Binder design against a C1q domain-containing protein

The target is a C1q domain-containing protein from Percomorphaceae.

Target sequence: TRSTLHTTVYCCCCSACRADVYSELRVAFSAGLTDSGSVGPFDEETTLIFSKIITNVGEAYNQTAGVFTAPVSGLYVFSFTAADYLKGYMGLYLYKNDKPIVFSLDLNDHGGYASTSNAVCLQLEEGDRVHLGLPASYRLYDDSRNFSVFSGFLLFHL

Starting minibinder sequence: QQQQQNERDNAAYDAQLKAELEEELKGKSAAEQKELREQYLMLRANYREARKKGFKTAEAYHRYLEEEFQQQ

Modelled complex:
Amino acid sequence: TRSTLHTTVYCCCCSACRADVYSELRVAFSAGLTDSGSVGPFDEETTLIFSKIITNVGEAYNQTAGVFTAPVSGLYVFSFTAADYLKGYMGLYLYKNDKPIVFSLDLNDHGGYASTSNAVCLQLEEGDRVHLGLPASYRLYDDSRNFSVFSGFLLFHL
Amino acid sequence: QQQQQNERDNAAYDAQLKAELEEELKGKSAAEQKELREQYLMLRANYREARKKGFKTAEAYHRYLEEEFQQQ
């Protein structure tokens, strides 16, 4: 009878226990790219801003900048899907800080909706940033159906 | 000299795409015409980027990117 009330009301004397419950379980986001159709093509590589929050537990993803910032050191999982319906190449880069870590590239040579996806586990330190970049001349498509999505979550604290 | 050649190649490719676009637009709805124009602009952008990177075609450039990706 005492465990539930003591846990919810008073946990200041066990900082390690409080840190585990408080910090390790609460980092996850998924965001769609846009409701407005096409993004790009641009003359230069451009950071993709996935502004449609599906979820953003822990508020580590900044939907205005398109950047995830790791709030704690740990192993994180990131995934993305990029889509378009025009003929041509679709693709994007996933960056850790200023370094490209993953490329995803596909050719939609017949038209119709196509998508390309990738995922990666990244060991990050507090403050490390992750974002997606659209190569120069590429474009993507999205609308209310969330064809293009960027997601990430903390797998475990390190 | 190379910049001048790139401009000529870009212009020739653009003229080809415009001719193809004009033929495809015939008999299309406004919505279909919008999509076809978007397609034209994307193809033009892909080609120009490939030329800027030193490739003769968009296909050659994007194939290079695919090979680089597979080497990761």

All structures and binding outcomes here are computed predictions, and none has been tested by experiment.

1. Problem: The starting design is the first reference. With H to K at position 62, in the binder's third helix, is predicted binding tightened or loosened? Solution: Loosened, by the look of it. H62 lies against target Y89 and Y138 and hydrogen-bonds to Y138. Lysine keeps Y89, reaches target L107 and forms a salt bridge with target D109, but leaves Y138. Binder M42 and N46 gain contacts, while binder E66 loses target L105. The gains apparently cannot replace a ring that both fits against tyrosines and hydrogen-bonds.

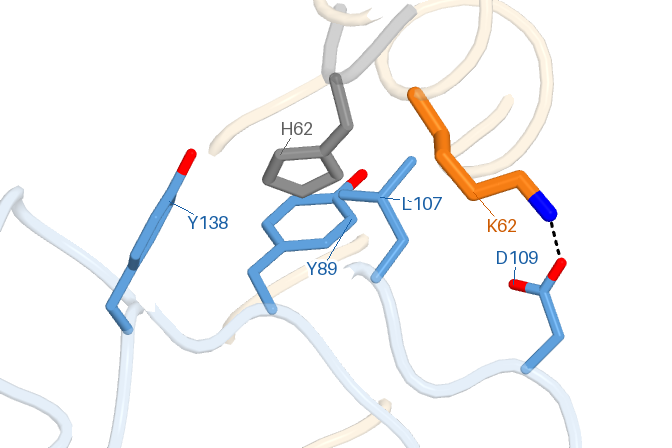
H to K at position 62 with target Y89, L107, D109 and Y138; in close-ups the old side chain is gray, the new one orange and target residues blue. Throughout, dashed lines are the polar contacts of just the one model drawn; only those that persist from model to model count as bonds in the text.

2. Problem: Should a variant with E to N at position 49 and H to Q at position 62 bind better or worse than the reference? Solution: Much worse, in the prediction, which finds no reliable binding arrangement. In the reference, E49 on the second helix rests against target S137. Asparagine is shorter, and glutamine at 62 lacks histidine's ring. Losing the ring would fit variant 1, but either substitution could be responsible.

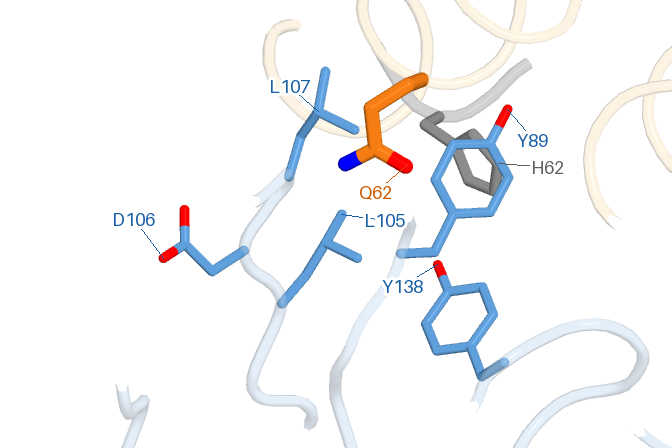
H to Q at position 62 with target Y89, L105, D106, L107 and Y138.

3. Problem: Is the effect of E to K at position 59 on predicted affinity positive, negative or null? Solution: Essentially null, and the reference stays. Both side chains only graze target Y89 from the third helix, so charge probably matters little here.

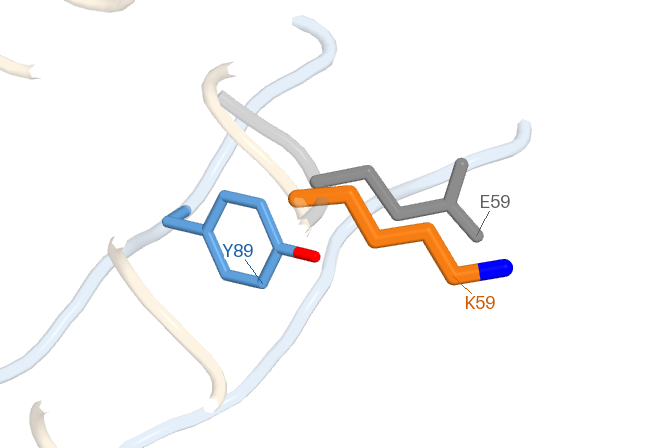
E to K at position 59 with target Y89.

4. Problem: Does modelled binding survive E to Q at position 35 and Q to Y at position 39 intact? Solution: No, it weakens greatly, and the binder cannot be placed with confidence. Both positions face one target loop from the second helix: E35 touches Y85, while Q39 lies along L86 and K87 and hydrogen-bonds to the K87 backbone. A bulky tyrosine may not fit there, though the lost charge at 35 could also matter.

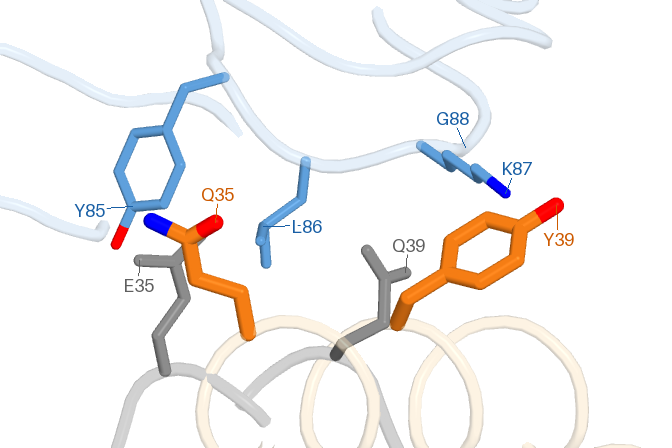
Q to Y at position 39 and E to Q at position 35 with target Y85, L86, K87 and G88.

5. Problem: Is A to L at position 45, together with L to A at position 65, harmful or helpful? Solution: Very harmful, according to the prediction, which yields no dependable complex. A45 sits against target P41 and S137, where leucine may be too large. L65 only brushes target Y93 and Y138, but shrinking it could leave a gap. The two effects cannot be separated.

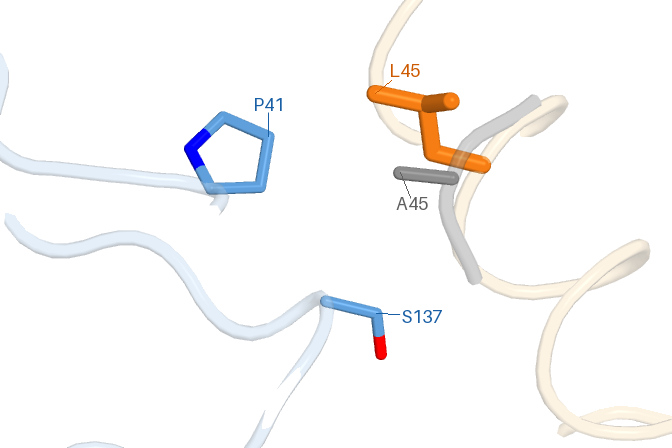
A to L at position 45 with target P41 and S137.

6. Problem: Is E to K at position 35, with A to P at position 45, neutral for predicted binding? Solution: No, it is strongly detrimental, leaving no trustworthy bound structure. Lysine reverses the charge beside target Y85. Proline cannot donate a backbone hydrogen bond and may bend the second helix where it meets target P41 and S137. Either could account for the loss.

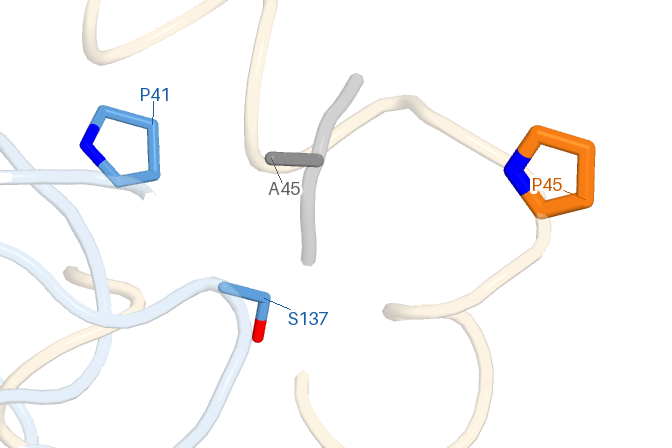
A to P at position 45, overlaid on the reference pose, with target P41 and S137.

7. Problem: With K to E at position 52, is modelled binding tightened or loosened? Solution: Greatly loosened, it seems, with no convincing placement of the binder. K52, on the second helix, forms a salt bridge with target E44, next to the equally acidic D43. Glutamate probably turns that attraction into repulsion. Unlike at 59, charge reversal here meets a charged partner.

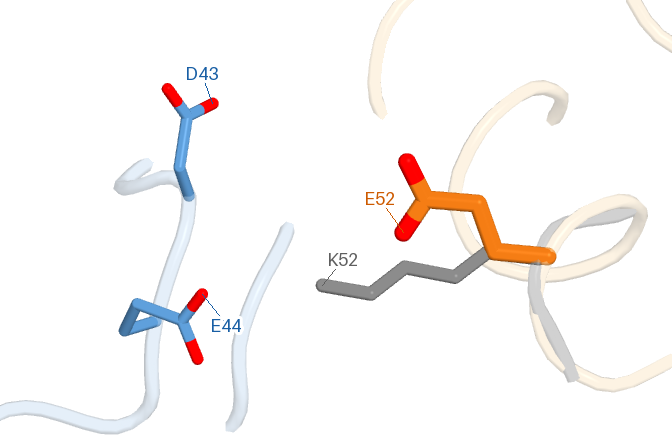
K to E at position 52, overlaid on the reference pose, with target D43 and E44.

8. Problem: Is a variant with E to N at position 59 expected to bind better or worse than the reference? Solution: Neither; it is about the same and is not kept. Asparagine turns a glancing contact with target Y89 into a hydrogen bond, while binder E38 loses its salt bridge with target R139. These may cancel, or both may be minor.

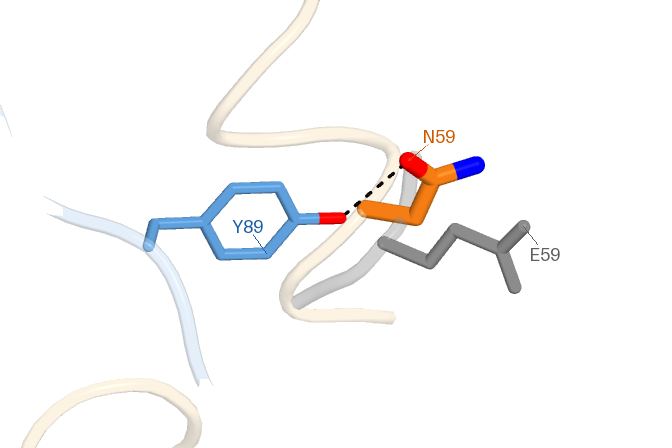
E to N at position 59 with target Y89.

9. Problem: Is the effect of A to P at position 30 and N to Q at position 46 on predicted affinity positive, negative or null? Solution: Positive, and both substitutions enter the reference. N46 hydrogen-bonds to target S137, including its backbone. The longer glutamine reaches the backbone of target Y89 instead and lies against both Y89 and S137. Position 30, also in the second helix, has no lasting target contact before or after. Glutamine's reach is the likelier explanation, but neither substitution is tested alone.

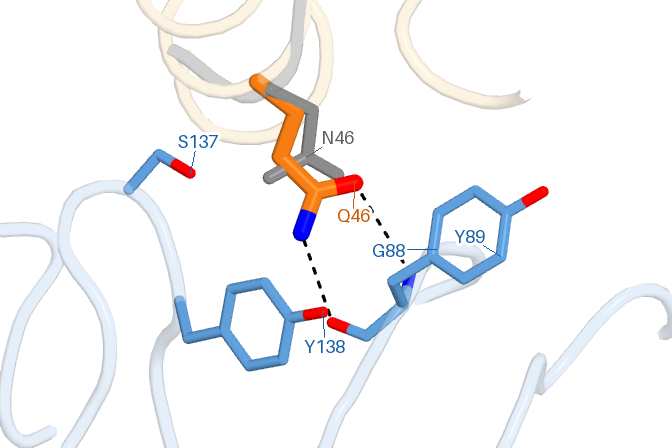
N to Q at position 46 with target G88, Y89, S137 and Y138.

10. Problem: Does predicted binding survive E to V at position 38 and L to R at position 65 intact? Solution: No, it weakens sharply. Valine keeps E38's contact with target L86 but cannot make its hydrogen bond to target Y85. L65, which in this reference rests on target F103, gives way to an arginine that lies against target Y93 and P135 instead. Binder Q46 gains a hydrogen bond to the target's S137 backbone, apparently too little to offset one or both losses.

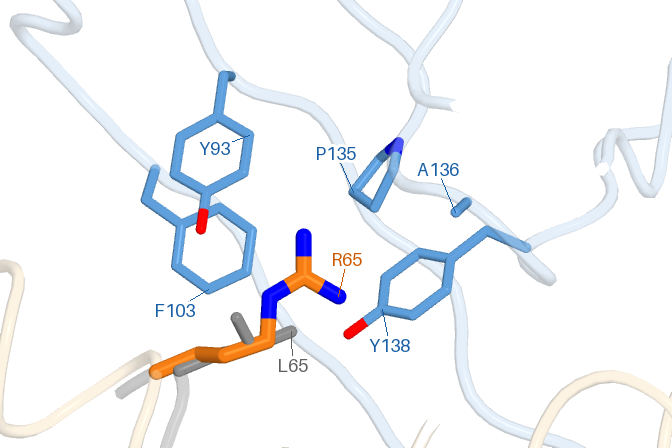
L to R at position 65 with target Y93, F103, P135, A136 and Y138.

11. Problem: Is L to M at position 65 harmful or helpful to modelled binding? Solution: Neither, apparently, so leucine stays. Methionine is hydrophobic and similar in size, and it preserves the third helix's contact with target F103.

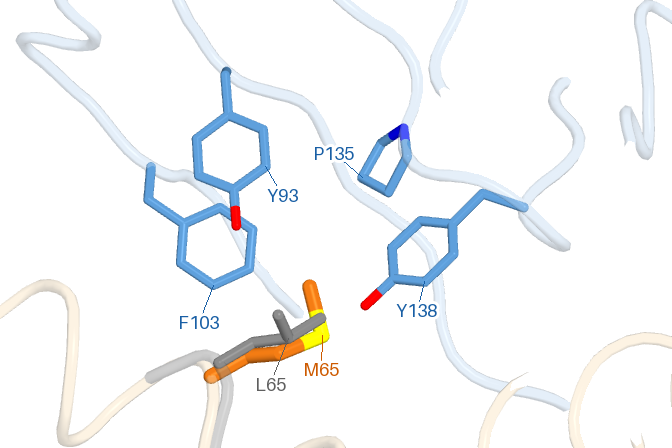
L to M at position 65 with target Y93, F103, P135 and Y138.

12. Problem: Is E to A at position 38, with K to P at position 52, a neutral change? Solution: No, it is predicted to be highly detrimental, and no reliable complex emerges. Alanine removes the hydrogen bond to target Y85 and most of the side chain touching L86. K52 only skims target D43 and E44 in this reference, but proline removes its charge and may distort the helix. Both are plausible causes.

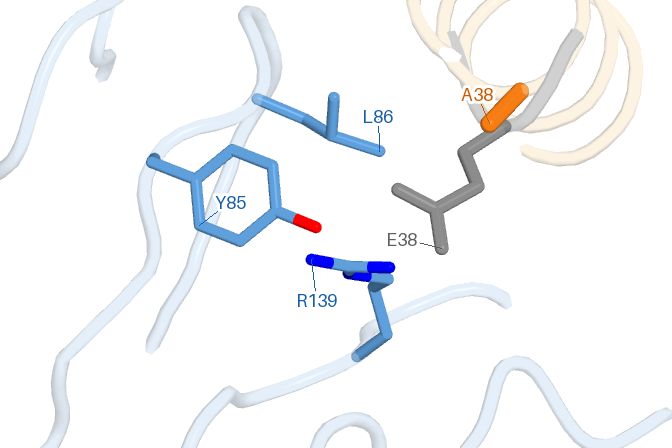
E to A at position 38 with target Y85, L86 and R139.

13. Problem: With E to I at position 66, is predicted binding tightened or loosened? Solution: Loosened, by the look of it. Both residues touch target L105 from the third helix, so the contacts do not explain the drop. A hydrophobic neighbour evidently does not guarantee that a hydrophobic substitution will help.

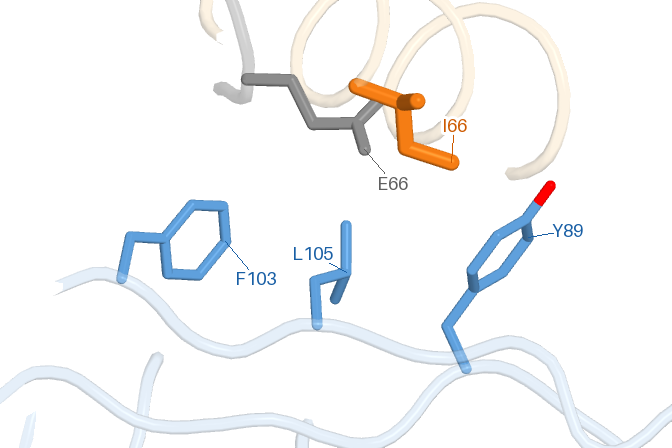
E to I at position 66 with target Y89, F103 and L105.

14. Problem: Should a variant with L to Q at position 65 and F to D at position 69 bind better or worse than the reference? Solution: Far worse, as modelled, with no credible bound arrangement. F69 spreads across target Y93, P100, I101, V102 and F103, and L65 also meets F103. Polar and charged side chains probably suit this largely hydrophobic strand surface poorly, though their separate costs are unknown.

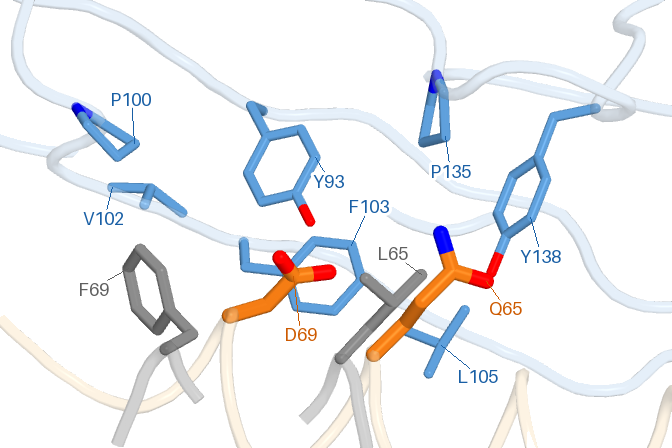
F to D at position 69 and L to Q at position 65, overlaid on the reference pose, with target Y93, P100, V102, F103, L105, P135 and Y138.

15. Problem: In the reference carrying P30 and Q46, is the effect of H to K at position 62 on predicted affinity positive, negative or null? Solution: Strongly negative. Lysine again pairs with target D109, but now leaves both Y89 and Y138, and the binder shifts. Binder M42 and K52 gain contacts, but E35 loses target Y85, Q39 no longer lies against target K87, and Q46 loses its bond to target Y89. Binder E66 also approaches the like-charged D109. Histidine seems to help hold the whole interface in register.

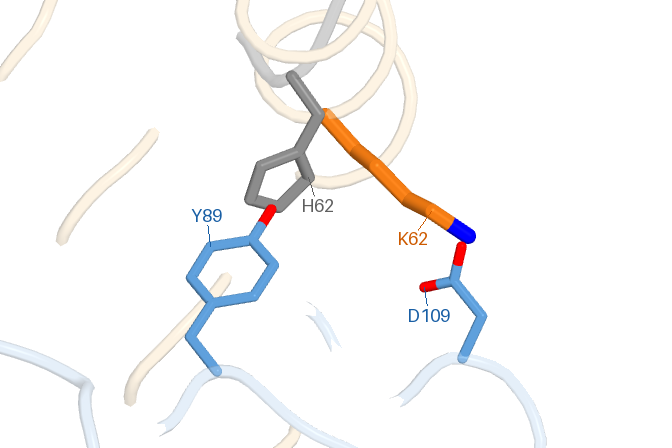
H to K at position 62, with the old binder overlaid on the variant's pose, beside target Y89 and D109.

16. Problem: Does modelled binding survive E to M at position 38 and Q to Y at position 46 intact? Solution: No, it weakens severely, and the binder's placement becomes uncertain. Methionine is a poor substitute for glutamate's hydrogen bond to target Y85. Tyrosine may crowd the space between target Y89 and S137 where glutamine bonds to the backbone. Every replacement of E38 has come with a second substitution, so its importance remains an inference.

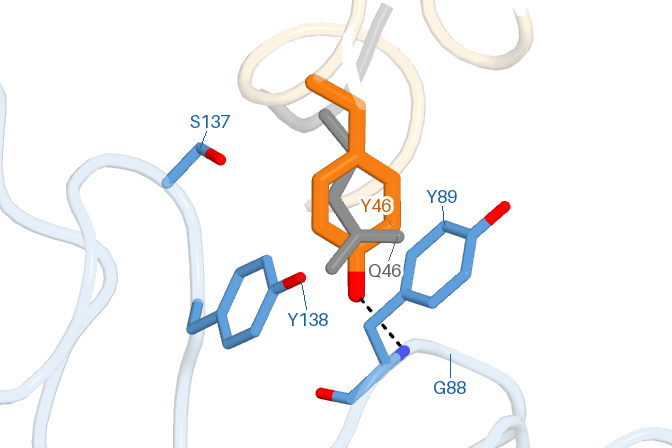
Q to Y at position 46 with target G88, Y89, S137 and Y138.

17. Problem: Is M to F at position 42 harmful or helpful to predicted binding? Solution: Helpful, apparently, and this variant becomes the reference. M42, on the second helix, touches target L86 and R139. Phenylalanine keeps both and adds target K87, G88 and Y138, suggesting that its broad ring better fills the space between these loops. Meanwhile binder Q72 gains a hydrogen bond to the target's P100 backbone, and binder E38 loses contact with L86.

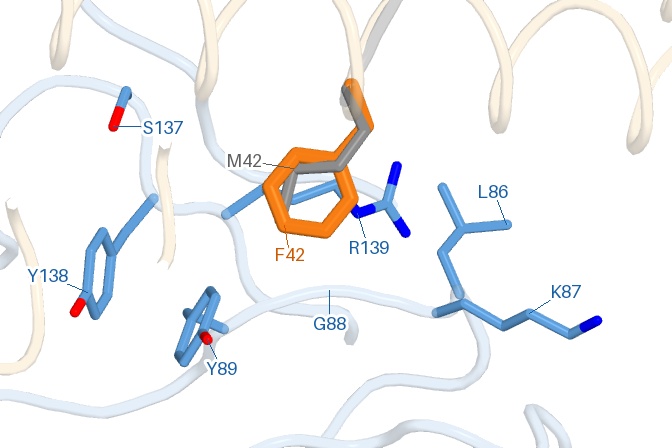
M to F at position 42 with target L86, K87, G88, Y89, S137, Y138 and R139.

18. Problem: Is Q to D at position 39 neutral for predicted binding? Solution: No, it is very detrimental. Aspartate still hydrogen-bonds to the target's K87 backbone but no longer lies along L86 and K87. Small gains, binder E38 against target L86 and binder Q72 against target P100, do not compensate. Glutamine's length and snug fit seem to matter beyond the hydrogen bond itself.

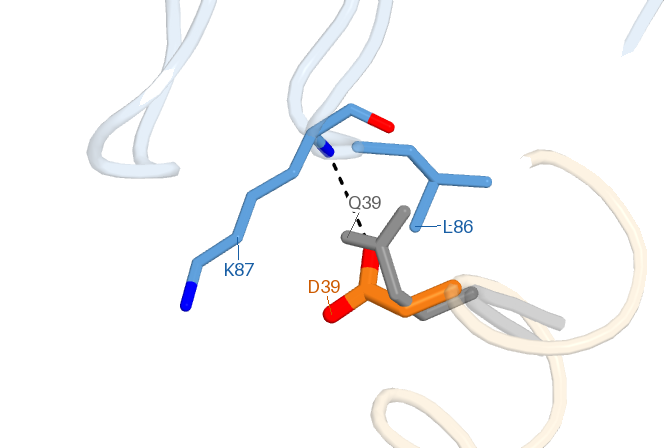
Q to D at position 39 with target L86 and K87.

The best design overall is variant 17, which carries A to P at position 30, M to F at position 42 and N to Q at position 46. It is predicted to bind far better than the starting design, with a confidently modelled interface.

Final sequence: QQQQQNERDNAAYDAQLKAELEEELKGKSPAEQKELREQYLFLRAQYREARKKGFKTAEAYHRYLEEEFQQQ

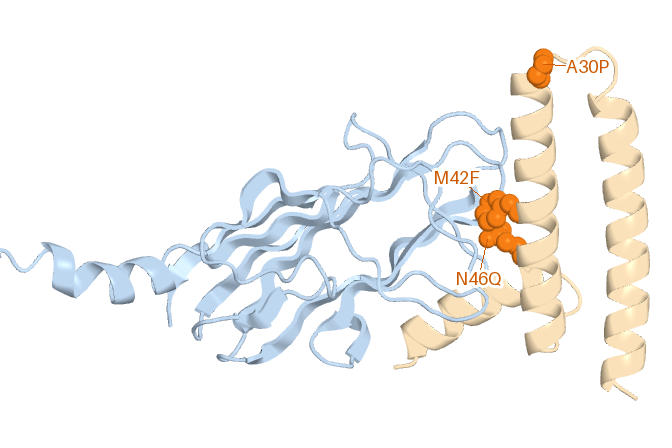
The final complex, with the target pale blue, the binder pale orange and side chains that differ from the start as orange spheres.

Against this target, the predictions favor a binder that engages with its second and third helices. On the second, they favor an aromatic ring at 42 between target L86 and R139, glutamine at 39 along L86 and K87, and lysine at 52 facing the acidic E44. On the third, they favor histidine at 62 against target Y89 and Y138, leucine or methionine at 65 against F103, and glutamate over isoleucine at 66. Position 59 tolerates each polar residue tried.

Less certainly, because the evidence comes from paired substitutions, they favor glutamine at 46 reaching the target's Y89 backbone, glutamates at 35 and 38 beside Y85, a small alanine at 45 and phenylalanine at 69 on the hydrophobic strand surface.

The predictions argue against an acid at 39 or 52, and against trading histidine at 62 for a salt bridge. They also suggest avoiding tyrosine at 39 or 46, proline at 45 or 52, and polar or charged replacements at 65 and 69.